The target is a bacterial protein region annotated as a DNA polymerase beta domain.

Target sequence: MLDLSPTEQAEIREILARILPEKTEAWVFGSRATSRARRFSDLDLLIRADAPLSFGMLAELEEAFSESDLPFRVDVVDAHRISDEFRAHITAELQHFPVNAGGR

Starting nanobody: QLQLVESGGGLVQPGGSLRLSCEASGFAFSDYTIYWYRQAPGKQRELVAFIGKYGIINYADSVKGRFTISRDNAKNTVYLQMNSLRPEDTAIYYCAKDGIEGDRTRRYWGKGTPVTVSS

This is the structural model for those sequences.
Amino acid sequence: MLDLSPTEQAEIREILARILPEKTEAWVFGSRATSRARRFSDLDLLIRADAPLSFGMLAELEEAFSESDLPFRVDVVDAHRISDEFRAHITAELQHFPVNAGGR
Amino acid sequence: QLQLVESGGGLVQPGGSLRLSCEASGFAFSDYTIYWYRQAPGKQRELVAFIGKYGIINYADSVKGRFTISRDNAKNTVYLQMNSLRPEDTAIYYCAKDGIEGDRTRRYWGKGTPVTVSS
Repeated sequence: MLDLSPTEQAEIREILARILPEKTEAWVFGSRATSRARRFSDLDLLIRADAPLSFGMLAELEEAFSESDLPFRVDVVDAHRISDEFRAHITAELQHFPVNAGGR
Repeated sequence: QLQLVESGGGLVQPGGSLRLSCEASGFAFSDYTIYWYRQAPGKQRELVAFIGKYGIINYADSVKGRFTISRDNAKNTVYLQMNSLRPEDTAIYYCAKDGIEGDRTRRYWGKGTPVTVSS
């Protein structure tokens, strides 16, 4: 139940692929993963790379999403930086978001 | 009606400390990530730290270990505790949020609170 248009998904995917390492996985959680989103609700993304995302990468993502055509804010959460309790809390609602790391 | 008001800036000697506050009103504070930015004279505004709606915290490398961000949702306030201040921390400090429902492109900034680190 991913509450994102195909155009929005494509733009998010392009930004993630451009900035993040190639072995990065992504999931949506929160209101857009649970059919509770309103039109401008934030997109909550859980990101997992081989190592914690650098602050430089996080700043680059914030700038890219801010300059994008997306109508909502994108909240990037690094899977390496959350507690086991938080991870367990959101696990049931996670929906995989393909970042097409191999892209053809 | 939507407001972000920073306070706590001032003049401090190197090695000193300041605590900045960002008091928010006019929106559902607990649902938003709050950012601290700073802008030194002649430089672009840079992101320093942020605290998400789930309480997850991120710091720029230049301030990690010296600055602490926290939030008090009951008081609609975000704090930035700045310790071991250096002359390069001199800047106007702004709290910020992205747009509200219906207007993501309108960024909301506080007025800024100036911090000067100098002997």

The site spans helices carrying target F55, E62, S66 and F86, strands carrying D44, D75 and V77, and nearby loops, including S68 to R73. Numbering is sequential along each chain rather than by an antibody scheme, and residues below are the nanobody's unless marked as the target's.

All structures and binding outcomes here are predicted by computer, not measured. Each design is built on and compared with the best design so far, and its changes carry forward only where stated.

## Design 1: F50P+R104Y

F50P+R104Y is a far poorer predicted binder than the start. Beforehand, F50 rests against target F55, and R104 hydrogen-bonds to the backbone of target S68 and L70. The variant has no reliable pose; proline may distort its strand, or tyrosine may fit the target loop badly.

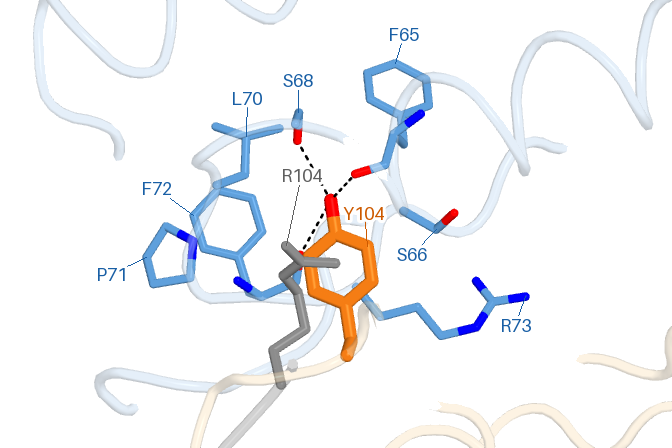
R104Y near target S68, L70 and F72, with the old side chain gray, the new one orange and target residues blue. Only one of the repeated predictions is pictured each time, with dashes for its possible hydrogen bonds; only those that persist from model to model count as bonds in the text.

## Design 2: F50I+N58Y

F50I+N58Y leaves predicted binding about unchanged, so the start stays. I50 still meets target F55. Y58 trades a hydrogen bond to target R81 for one to the backbone of target D78, and lies against both. The extra contact brings no evident net benefit.

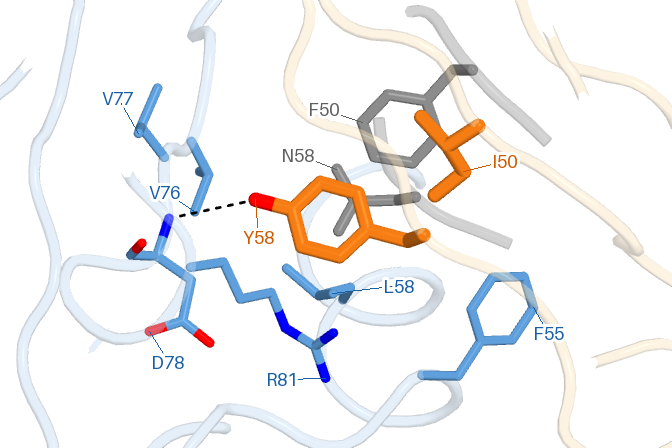
N58Y and F50I beside target F55, L58, D78 and R81.

## Design 3: Y54H+R107G

Y54H+R107G is predicted to diminish binding sharply. Y54 sits against target F29 and F86 and hydrogen-bonds to target D44, whereas R107 only grazes target S66. The variant cannot be placed confidently. Smaller, more polar histidine may suit this aromatic patch less, and glycine may loosen CDR3.

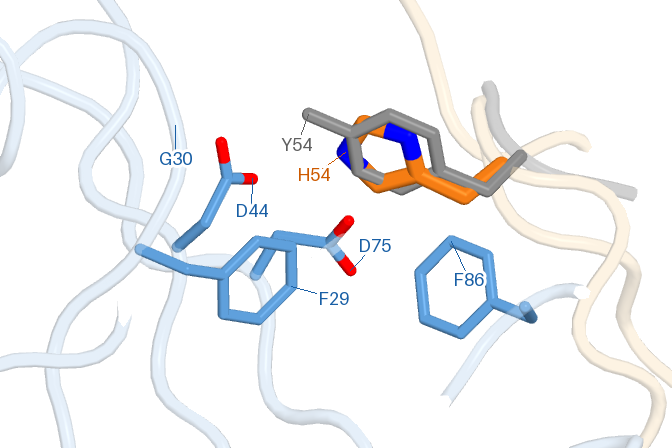
Y54H near target F29, D44 and F86.

## Design 4: I57D+N58W

With I57D+N58W, the nanobody is a much poorer predicted binder. I57 has no steady target contact, while N58 lies against target F55 and L58 and hydrogen-bonds to target R81. No dependable pose emerges, perhaps because of tryptophan's shape or the new charge within CDR2.

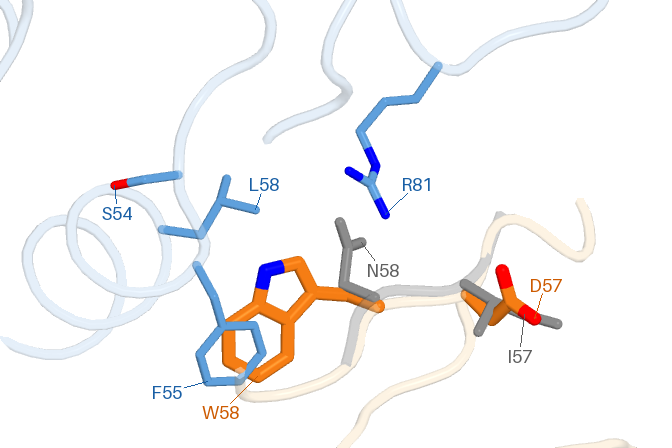
N58W and I57D, laid onto the earlier pose, near target F55, L58 and R81.

## Design 5: R104L+R107L

R104L+R107L is predicted to diminish binding greatly. Leucine cannot supply arginine's side-chain hydrogen bonds, and the pair removes two positive charges near an acidic stretch of the target. Either loss could matter, but the new contacts are too uncertain to read.

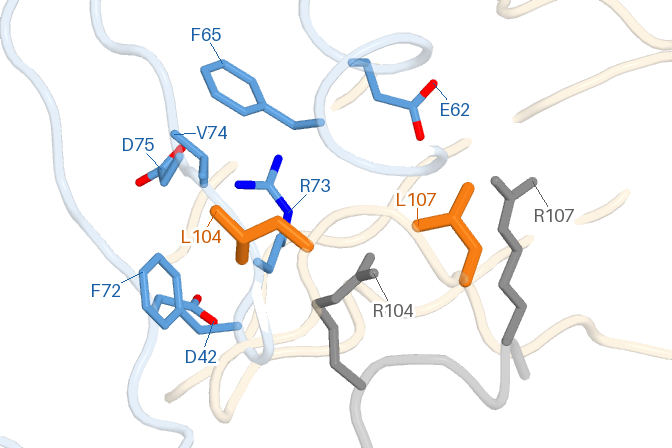
R104L and R107L, laid onto the earlier pose, near target E62, F65 and F72.

## Design 6: F29V+G99I

F29V+G99I is a far better predicted binder and becomes the best design so far. Neither position touches the target steadily, before or after. Elsewhere, K53 gains a salt bridge to target D75, Y54 reaches target V77, and D98 hydrogen-bonds to target S66. K64 also no longer sits near the like charge of target R81. The changes may act indirectly by reshaping the loops, though neither can be credited alone.

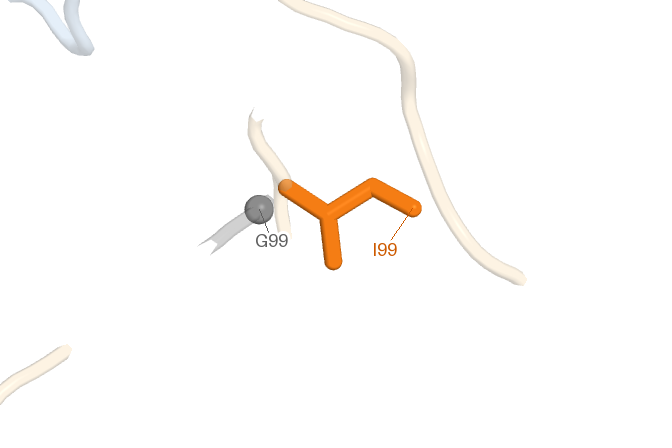
G99I, with no target residue close enough to draw.

## Design 7: K53N+T105E

K53N+T105E is predicted to diminish binding severely. K53 forms salt bridges with target D42, D44 and D75, and T105 hydrogen-bonds to the backbone of target F65 and S66. The variant's pose is unresolved, but removing a positive charge and adding a negative one plausibly suits this acidic surface badly.

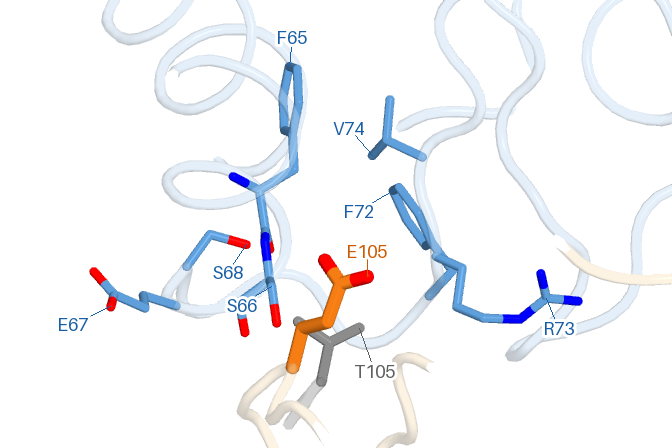
T105E, laid onto the earlier pose, near target F65, S66 and R73.

## Design 8: Y54F+T105F

Y54F+T105F makes a much poorer predicted binder. Both hydroxyls go, at positions that hydrogen-bond to target D44 and the target backbone, respectively. A large ring also replaces a small residue nestled against target S66, F72 and R73. Without a trustworthy pose, this design cannot separate the effects.

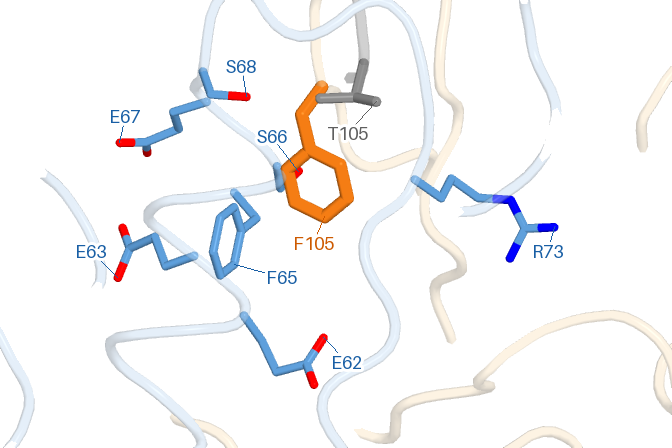
T105F, laid onto the earlier pose, near target F65, S66 and R73.

## Design 9: K53D+D98N

Together, K53D+D98N are predicted to diminish binding steeply. Position 53 now brings a negative charge to the target's aspartate cluster, so repulsion is a likely cause. Changing D98 may also disturb its hydrogen bond to target S66; no reliable pose is available to tell.

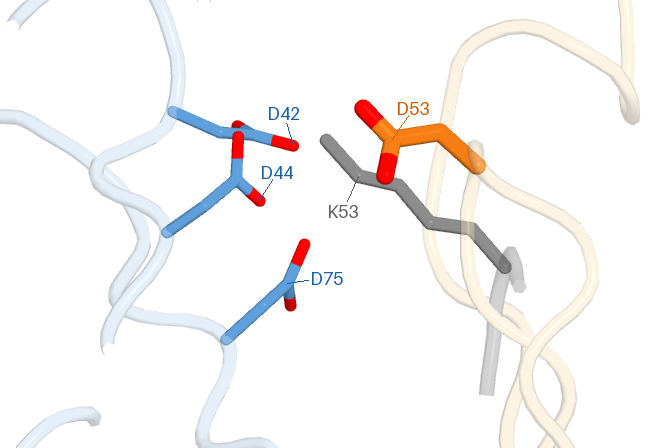
K53D beside target D42, D44 and D75.

## Design 10: N58R+I100W

N58R+I100W is a far poorer predicted binder. Arginine puts a like charge where N58 hydrogen-bonds to target R81, and tryptophan may be too large for the place I100 occupies against target F40 and F72. Both are inferences, since the variant's placement is uncertain.

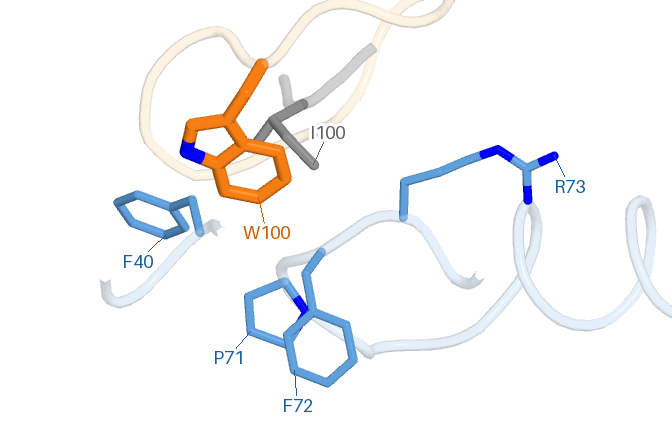
I100W near target F40, P71 and F72.

## Design 11: R104K+R107L

R104K+R107L is predicted to diminish binding. The arginines hydrogen-bond to the backbone of target E67 and E62, respectively. In their place, K104 forms a salt bridge with target D69 and L107 leans on target E62, while D98 loses its bond to target S66. The new contacts apparently do not repay the lost hydrogen bonds.

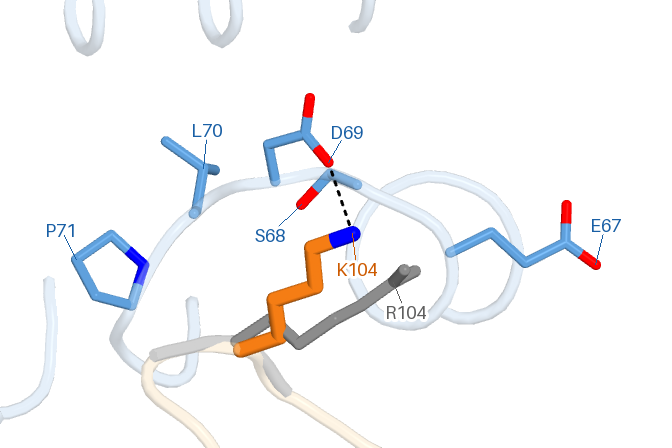
R104K beside target E67, S68 and D69.

## Design 12: Y59F+R106T

Y59F+R106T gives a poorer predicted binder. Either ring at position 59 only brushes target F55, and T106 loses the faint contact of R106 with target S66. These small differences do not explain the result.

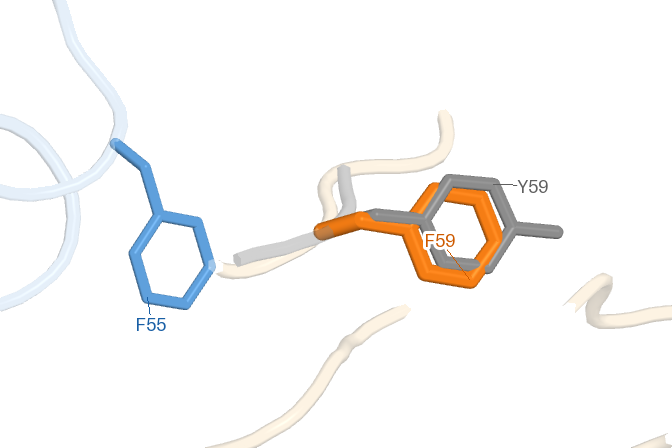
Y59F near target F55.

## Design 13: Y35R+K53Y

Y35R+K53Y is predicted to diminish binding greatly. R35 replaces a hydrogen bond and packing against target E62 with a salt bridge. Y53 still touches target D75 but loses lysine's salt bridges, and T105 stops packing against target S66. Losing the charge at 53 is a plausible cause, consistent with designs 7 and 9.

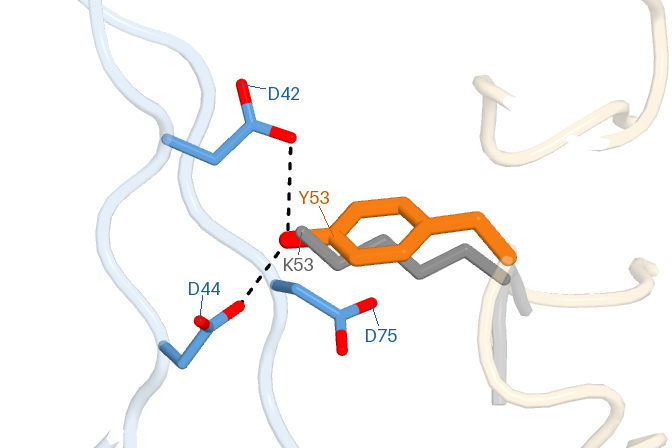
K53Y beside target D42, D44 and D75.

## Design 14: I56D+T105S

I56D+T105S yields a much poorer predicted binder. I56 lightly touches target V77, R81 and I82, whereas D56 only grazes target V76. S105 gives up threonine's contacts for a backbone hydrogen bond with target L70, and N58, D98 and R107 all lose hydrogen bonds. Such scattered losses suggest a shifted interface.

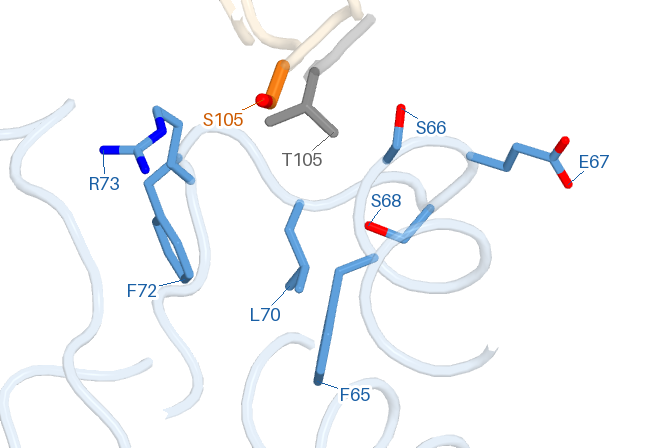
T105S near target S66, L70 and F72.

## Design 15: Y32G+D103G

Y32G+D103G is predicted to boost binding, and both changes carry forward. G32 retains little of tyrosine's contact with target R73, and G103 loses a salt bridge to target R39. D31 now pairs with target R73, though it also nears the like charge of target D42, and Y54 shifts from target V77 to D75. K53 loses its bridge to target D75, and T105 its bond to target F65. Smaller residues may let the loops settle differently, but these mixed contacts do not clearly explain the gain.

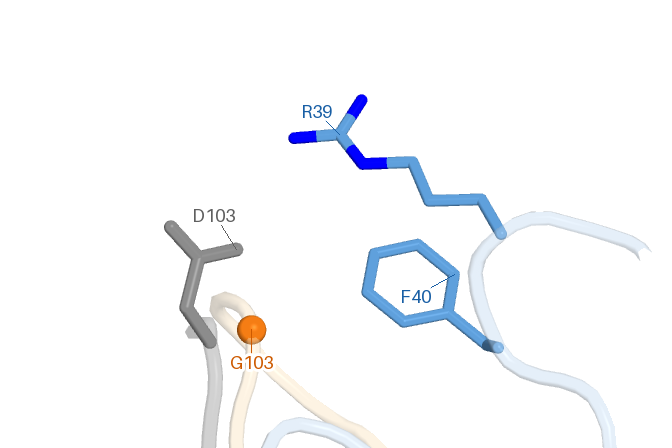
D103G near target R39 and F40.

## Design 16: G52N+Y54F

G52N+Y54F is a better predicted binder and becomes the best design so far. N52 lightly touches target V77 as well as D75. F54 loses the hydrogen bond to target D44 but stays against target F29, D44 and F86, exchanging D75 for V77. K53 regains its bridge to target D75. The hydroxyl thus seems dispensable here, which casts suspicion on T105F in design 8.

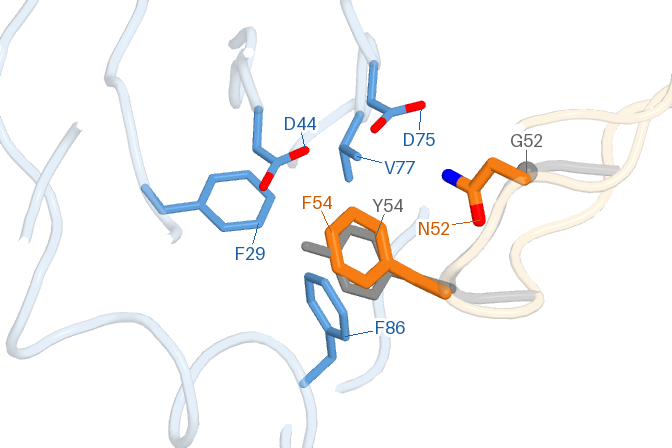
Y54F and G52N among target F29, D44, D75, V77 and F86.

## Design 17: F54K+R107M

F54K+R107M is predicted to diminish binding sharply. R107 only skims target E62 and S66, while F54 occupies a largely hydrophobic patch. No convincing pose remains, and trading that ring for a flexible, charged chain seems the likelier cause.

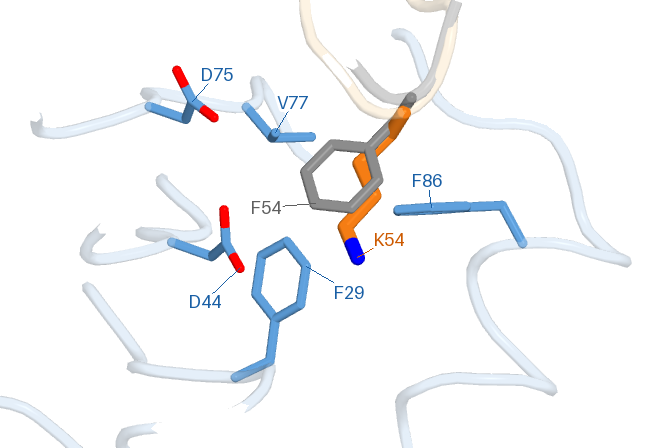
F54K near target F29, D44, V77 and F86.

## Design 18: I100D+T105N

With I100D+T105N, the nanobody is a poorer predicted binder. D100 merely brushes target F40 and P71, losing isoleucine's packing against target F40 and F72. The hydrogen bond from position 105 moves from the backbone of target S66 to that of F72, and R104 loses its bonds to the target backbone. Aspartate probably suits the aromatic surface poorly, though either change could contribute.

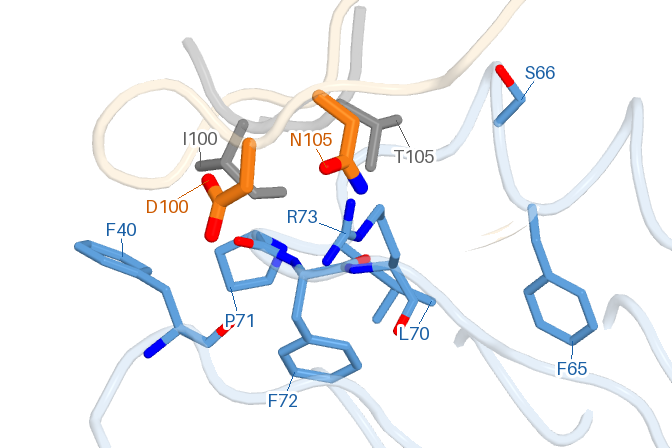
T105N and I100D near target F40, S66, F72 and R73.

## What the predictions favor

Design 16 is the best overall, carrying F29V+Y32G+G52N+Y54F+G99I+D103G. It is a far better predicted binder than the start, with a confidently modelled interface.

Final sequence: QLQLVESGGGLVQPGGSLRLSCEASGFAVSDGTIYWYRQAPGKQRELVAFINKFGIINYADSVKGRFTISRDNAKNTVYLQMNSLRPEDTAIYYCAKDIIEGGRTRRYWGKGTPVTVSS

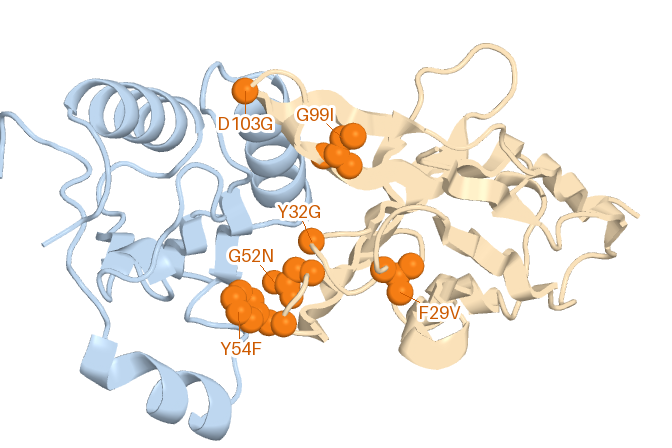
The final complex, with the target pale blue, the binder pale orange and side chains that differ from the start as orange spheres.

Because the changes come in pairs, preferences at single positions are inferences. In CDR2, the predictions favor positive K53 facing target D42, D44 and D75, next to a phenylalanine or tyrosine ring at 54 against target F29 and F86. Hydrophobic I56 meets target V77. L47, F50, N58 and A60 surround target F55, and Y35 hydrogen-bonds to target E62.

In CDR3, they favor a moderately sized hydrophobic residue at 100 against target F40 and F72, arginine at 104 for the target's E67 to D69 stretch, and compact threonine at 105. D98 and T105 hydrogen-bond to target S66, while D31 in CDR1 pairs with target R73. Residues with little direct contact also count: V29 with I99, and G32 with G103, are favored as pairs.

The predictions argue against losing the positive charge at 53, placing charges at 54, 56 or 100, and introducing bulky rings at 100 or 105.